Scientist: The target is deoxyxylulose-5-phosphate synthase from Actinomycetes, possibly just one domain, and the binder is a nanobody.

Target sequence: MPHRFAHVCLDCRISLKLARYDERGGERGHRCPRCREALVCAGDAFAAPPRRDVDAWRVVGALLAAGVDFRQACCGCGPGYRPRTLREVRERTERARRTGEPLGRALRTPQAARVPMAKVA

Starting design: QVQLQESGGGLVQAGGSLRLSCAASGNLKISQSIGWYRQAPGKEREFVAAIDVVEITYYADSVKGRFTISRDNAKNTVYLQMNSLKPEDTAVYYCAAEKIGPYGTETYWGQGTQVTVSS

Computed backbone of the complex, before any changes:
């Protein structure tokens, strides 16, 4: 049985567990059954938020946009830390802006961003 | 798939204001960041402002404090409020959307709207 990965439609807020690769190792494309847009692979350790939880799906969107997916980090360890709230994303994004740290690294860091001193004009 | 239509450009005197709109067709929702770029004659296209999927806003230093980007998800529209306009702001302004696709981020461009600021 081929290994299955969560494939998401961010606009419809759905997730489908689908084979990422065919038998020859090529990537398979998948389409959202609701809107026909191409699905995005979120990883094999993705736990979909409830469809009604728009803010949680915005978090998923922000992570995927930054190249942060939900693949297994090691054997059975899950993906490691991921923000679960808009506040966590915003804090880490602001920290990355201020420090020049790559956004993907900031989003994988469990510590809250330090309070930035506002760069007042 | 995603089509962007800018509006609100025109001629305005220095110190004046304009509000640009970028209306999107298709699924311009949770999966897309929307921004504005501008290109003056003889110059490279430059970043102006953007609003991301979690509604964090970004501004070029040259427009901070004068321009405000906002988003109305019910209307699939992003706005750029431009205040205290200067002749240096004269350019064609382009709306751009960045959508997450299966092979990375895809960028979609509008056709542009002219903003002219007279002295």

How does the nanobody sit?

Colleague: The structures and binding effects here are all computed, not measured. Numbering runs sequentially along each chain, without an antibody scheme.

CDR2 lies against target helices: its Val54 meets the target's Leu86, Val89 and Arg90, while its Glu55 pairs with target Arg58. In CDR3, Ile100 nestles among the target's Leu10, Val40, Gly61, Leu64 and Ala65. CDR1 touches the target's Leu10, Asp11 and Arg58. Each round is compared with the working design, the best so far.

Scientist: What does Lys29 to Leu in CDR1 do?

Colleague: Predicted affinity stays about the same, so lysine remains. It rests against target Asp11, whereas leucine finds no lasting partner. The binder's Gln1 gains a backbone hydrogen bond to target Glu37, so the lost contact may be either minor or compensated.

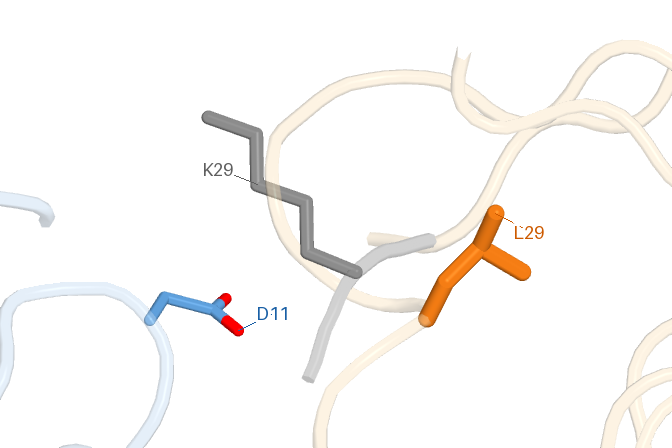
Lys29 to Leu beside target Asp11, with the old side chain gray, the new one orange and the target blue. These views use one predicted model apiece and draw its polar contacts as dashes; only those that persist from model to model count as bonds in the text.

Scientist: And Ser31 to Phe, in the same loop?

Colleague: There is little change in predicted affinity, and serine stays. Serine contacts target Leu10, while the much larger ring only grazes target Ala65 and the pose shifts. CDR1 gains interactions with target Asp11 and Leu103, but salt bridges to target Arg58 and Glu37 and a hydrogen bond to Arg97 disappear. The gains and losses seem to cancel.

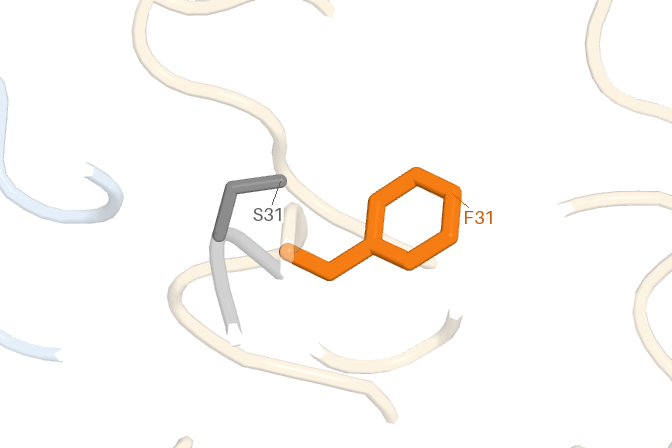
Ser31 to Phe, with the old binder laid onto the new pose.

Scientist: What about Val53 to Ile in CDR2?

Colleague: Predicted affinity increases, and this becomes the working design. Valine touches target Ala62, whereas isoleucine lies against Arg58 and Gly61 on the same helix. Its extra carbon probably fills the space better while keeping the surface nonpolar.

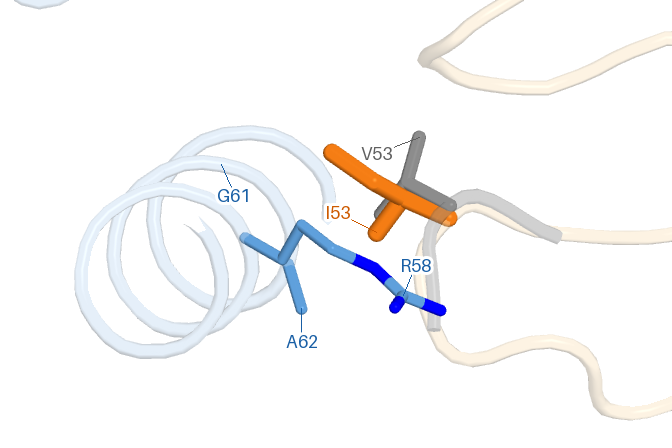
Val53 to Ile with target Arg58, Gly61 and Ala62.

Scientist: Suppose Lys29 to Tyr and Gln32 to Met in CDR1 accompany Val54 to Gln in CDR2.

Colleague: Predicted affinity decreases sharply, and no reliable pose emerges. Beforehand, the two CDR1 residues lie near target Asp11, and the binder's Val54 sits against target Leu86 and Val89. A polar amide may suit that greasy patch poorly, but this round cannot separate the substitutions.

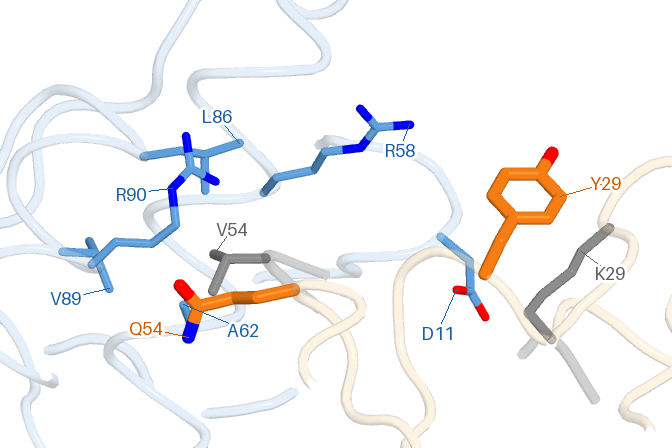
Val54 to Gln and Lys29 to Tyr, with target residues including Asp11, Leu86 and Val89.

Scientist: How do Asn27 to Tyr in CDR1 and Lys99 to Tyr in CDR3 fare?

Colleague: They bring a large decrease in predicted affinity, leaving the binder's placement uncertain. Both original residues contact target Glu37, the lysine through a salt bridge. Tyrosine cannot replace that charge, and the two rings may be hard to accommodate.

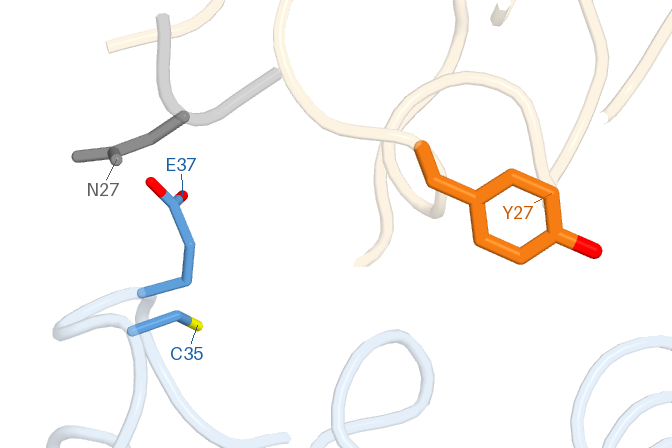
Asn27 to Tyr near target Cys35 and Glu37, with the variant laid onto the earlier pose.

Scientist: What if Asn27 to Tyr is paired with Glu55 to Asp in CDR2?

Colleague: Predicted affinity is essentially unchanged, and neither is carried forward. Tyrosine loses the contact with target Glu37, while the shorter acid still pairs with target Arg58. Tolerance of Tyr27 here casts suspicion on Lys99 to Tyr in the previous round, without isolating it.

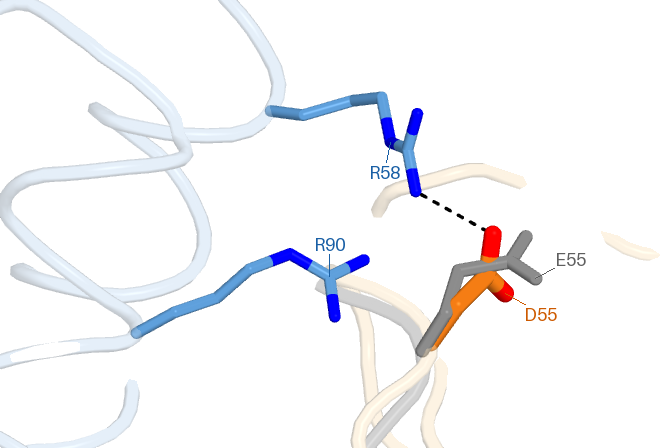
Glu55 to Asp with target Arg58 and Arg90.

Scientist: What happens with Ile53 to Gln in CDR2?

Colleague: Predicted affinity decreases, so isoleucine stays. Glutamine makes a backbone hydrogen bond to target Arg58 but gives up the packing against that residue and Gly61. Nonpolar contact appears to be worth more here.

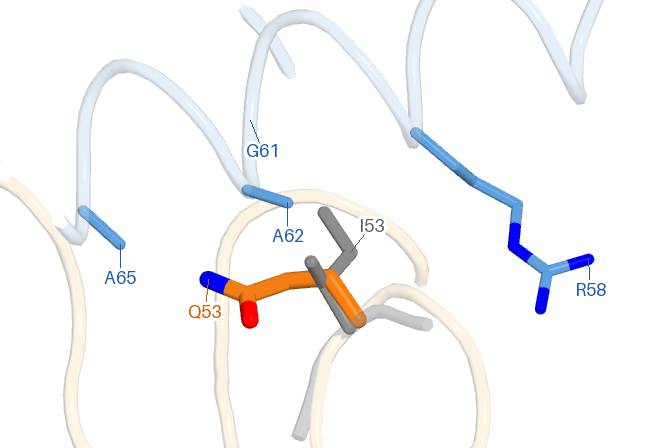
Ile53 to Gln with target Arg58, Gly61, Ala62 and Ala65.

Scientist: Consider Val54 to Met in CDR2, with Ile100 to Thr and Pro102 to His in CDR3.

Colleague: The decrease in predicted affinity is large, with no dependable pose to inspect. The original residues all meet nonpolar surfaces, including target Ala38 for the proline. Methionine is longer than valine, threonine more polar than isoleucine, and histidine lacks proline's backbone constraint. Any of these could disturb the fit.

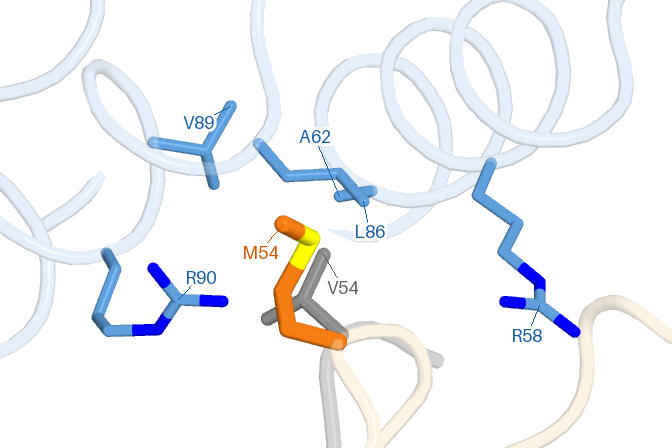
Val54 to Met with target residues including Leu86, Val89 and Arg90.

Scientist: And the binder's Val54 to Ser alone?

Colleague: Predicted affinity decreases steeply. Valine fits against target Leu86 and Val89 and makes a backbone hydrogen bond to Arg90. Serine only brushes these residues and loses the bond. This single substitution suggests that nonpolar bulk both covers the patch and holds the backbone in position.

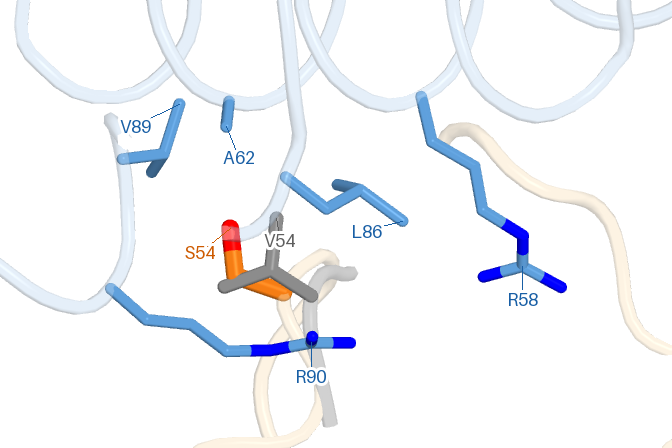
Val54 to Ser with target Arg58, Ala62, Leu86, Val89 and Arg90.

Scientist: What about Ile56 to Asp in CDR2 with Pro102 to Tyr in CDR3?

Colleague: Predicted affinity decreases greatly, and the binder cannot be placed with confidence. Isoleucine normally lies along target Arg90 and Thr93, and proline against target Ala38. Aspartate removes nonpolar surface, while tyrosine adds bulk and frees the backbone. Either might be responsible.

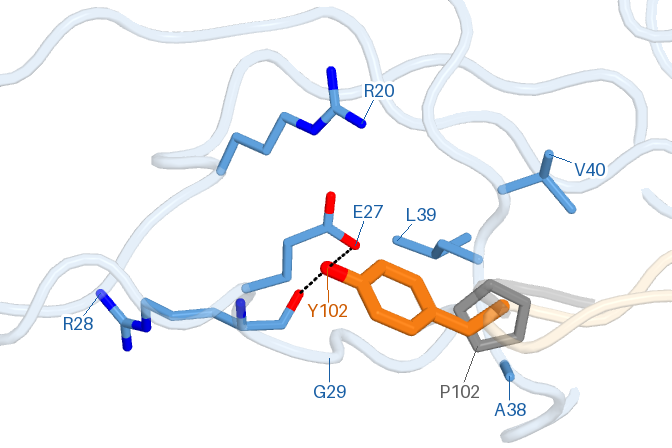
Pro102 to Tyr with target residues including Glu27, Ala38 and Val40.

Scientist: How about Gln32 to Lys in CDR1, with Glu55 to Asp and Thr57 to Leu in CDR2?

Colleague: Together they increase predicted affinity, and all three enter the working design. Glutamine only skims target Leu10 and Asp11, whereas lysine settles against target Ala65. Asp55 now pairs with target Arg90 as well as Arg58, and Leu57 retains the backbone hydrogen bond to target Arg97. Elsewhere, the binder's Lys29 moves from target Asp11 to Arg58, and its Ile30 and Ile56 gain contacts. The added salt bridge may help, but Asp55 brought no gain in its earlier pairing, so credit belongs to the set.

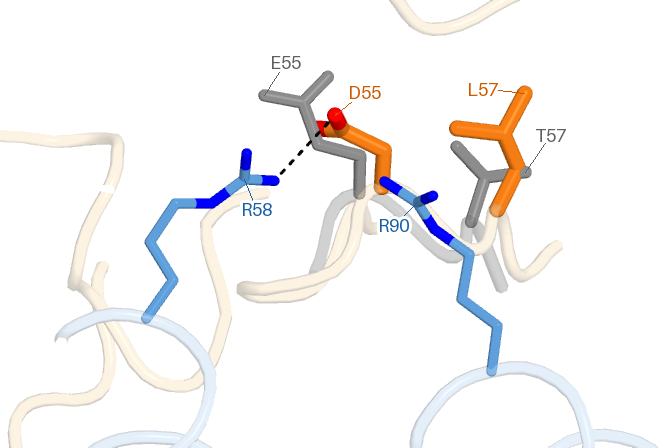
Glu55 to Asp and Thr57 to Leu with target Arg58 and Arg90.

Scientist: What does Ile53 to Glu in CDR2 do?

Colleague: It decreases predicted affinity sharply. The backbone hydrogen bond to target Arg58 and contact with Ala62 survive, but packing against Gly61 goes, as do the contacts just gained by the binder's Lys29, Ile30 and Ile56. Despite the nearby arginine, this site seems to prefer a hydrocarbon to an acid.

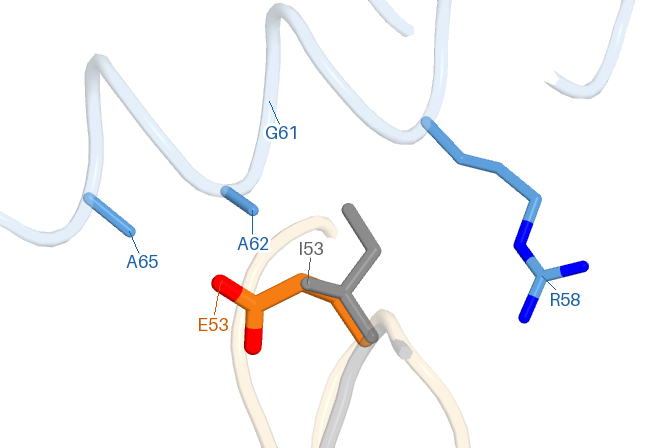
Ile53 to Glu with target Arg58, Gly61, Ala62 and Ala65.

Scientist: Take Ile56 to Arg and Tyr58 to Lys in CDR2, plus Ile100 to Leu in CDR3.

Colleague: A large decrease in predicted affinity follows. Arg56 keeps target Thr93 but loses Arg90 and Glu94. Target Arg97 loses both the tyrosine's contact and its bond to the binder's Leu57. Leu100, branched differently from isoleucine, no longer reaches target Leu10 or Gly61. Poorer packing and positive charges near target arginines could both contribute.

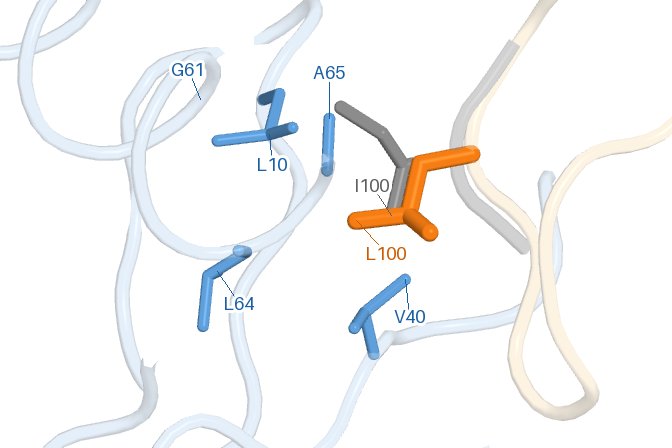
Ile100 to Leu with target Leu10, Val40, Gly61, Leu64 and Ala65.

Scientist: What about one substitution in each loop: Lys29 to Gln, Val54 to Gln and Gly101 to Met?

Colleague: Predicted affinity decreases heavily. Gln29 loosens the contact with target Arg58, and Met101, like glycine, hardly meets the target. Gln54 adds hydrogen bonds to target Arg90 and Thr93 but loses Leu86, and the binder's Ile56 loses its packing. Even with another bond, from binder Tyr103 to target Glu27, the polar gains apparently cannot replace the lost fit.

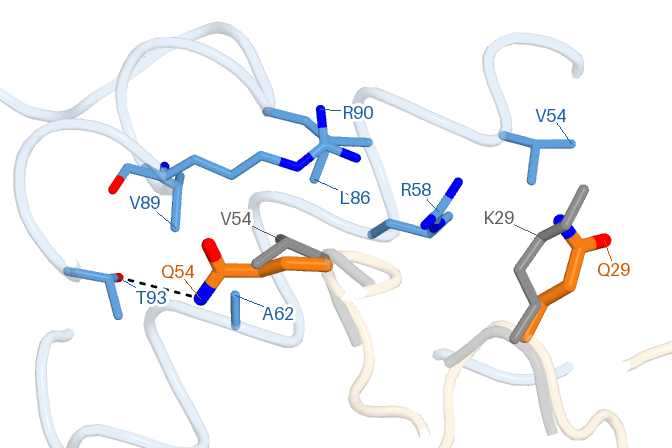
Val54 to Gln and Lys29 to Gln, with target residues including Arg58, Leu86, Arg90 and Thr93.

Scientist: And Ser33 to Tyr in CDR1, alongside Tyr58 to Lys and Ile100 to Leu?

Colleague: This combination decreases predicted affinity. Neither residue at binder position 33 engages the target steadily. The contacts with target Arg97 vanish again, and Leu100 again misses target Leu10 and Gly61. The decrease is milder than in the round containing Ile56 to Arg, hinting that the arginine carries its own cost, though Tyr33 clouds the comparison.

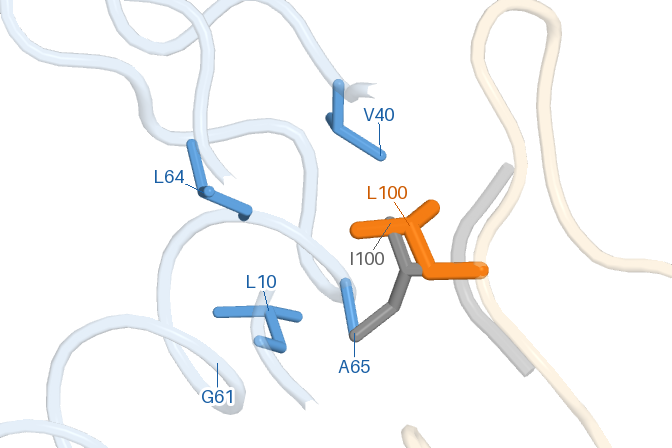
Ile100 to Leu among target Leu10, Val40, Gly61, Leu64 and Ala65.

Scientist: How do Ile30 to Met in CDR1 and Tyr58 to Met in CDR2 fare?

Colleague: Predicted affinity increases, and both join the working design. Ile30 touches target Leu10 and Asp11, whereas the longer, flexible methionine spans target Leu10, Arg13, Trp57 and Arg58. The binder's Asn27 also gains a hydrogen bond to the backbone of target Asp11. Meanwhile Met58 only grazes target Arg97, Leu57 loses its bond there, and Lys29 leaves target Arg58. The CDR1 gains plausibly outweigh these losses, although neither substitution appears alone.

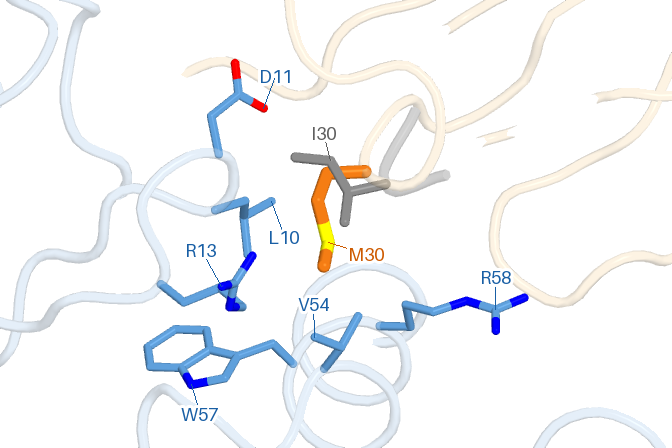
Ile30 to Met with target residues including Leu10, Arg13, Trp57 and Arg58.

Scientist: What of Asn27 to Asp in CDR1, Ile56 to Leu in CDR2 and Gly101 to Glu in CDR3?

Colleague: Predicted affinity decreases sharply, with no trustworthy pose to explain why. Asp27 might repel target Asp11, leucine might fit target Arg90 and Thr93 less well, and glutamate might crowd target Val40, which glycine only approaches.

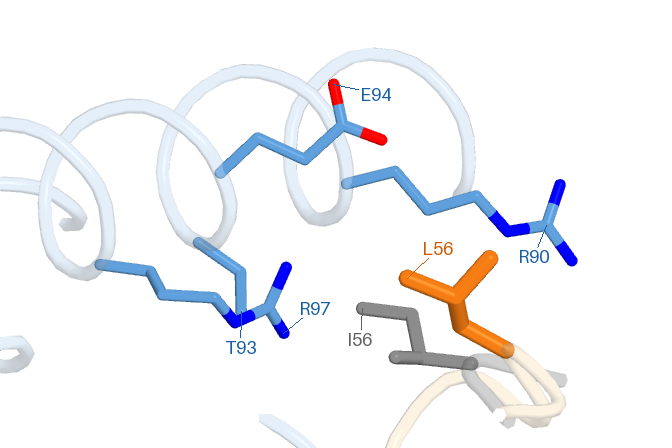
Ile56 to Leu with target Arg90, Thr93, Glu94 and Arg97.

Scientist: Which design comes out best overall?

Colleague: The one carrying Ile30 to Met, Gln32 to Lys, Val53 to Ile, Glu55 to Asp, Thr57 to Leu and Tyr58 to Met. Its predicted affinity is far above the start's, and its interface is modelled with confidence.

Final design: QVQLQESGGGLVQAGGSLRLSCAASGNLKMSKSIGWYRQAPGKEREFVAAIDIVDILMYADSVKGRFTISRDNAKNTVYLQMNSLKPEDTAVYYCAAEKIGPYGTETYWGQGTQVTVSS

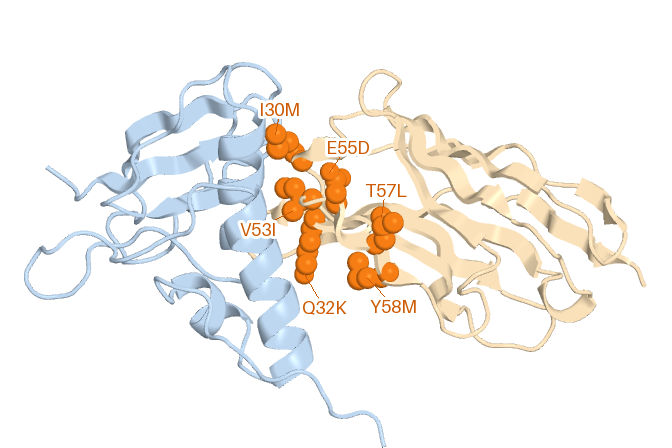
The whole final complex, with the target pale blue, the binder pale orange and side chains that differ from the start as orange spheres.

Scientist: So what does this target want from a binder?

Colleague: The predictions favor close nonpolar packing against its helices. The clearest evidence is in CDR2: Ile53 against target Arg58, Gly61 and Ala62, and Val54 against target Leu86, Val89 and Arg90. Combined substitutions suggest keeping Ile56 against target Arg90 and Thr93, Ile100 against target Leu10, Gly61 and Ala65, and Pro102 against target Ala38. With the same caution, they favor long side chains in CDR1, Met30 and Lys32.

Around that core, an acid at binder position 55 pairs with target Arg58, while the binder's Asn27 and Lys99 engage target Asp11 in the final design. Contact with target Arg97 appears dispensable.

The predictions argue against polar or charged replacements at binder positions 53 and 54 and, less directly, against charge at 56 or altering Ile100. Extra hydrogen bonds seem a poor trade when they cost packing.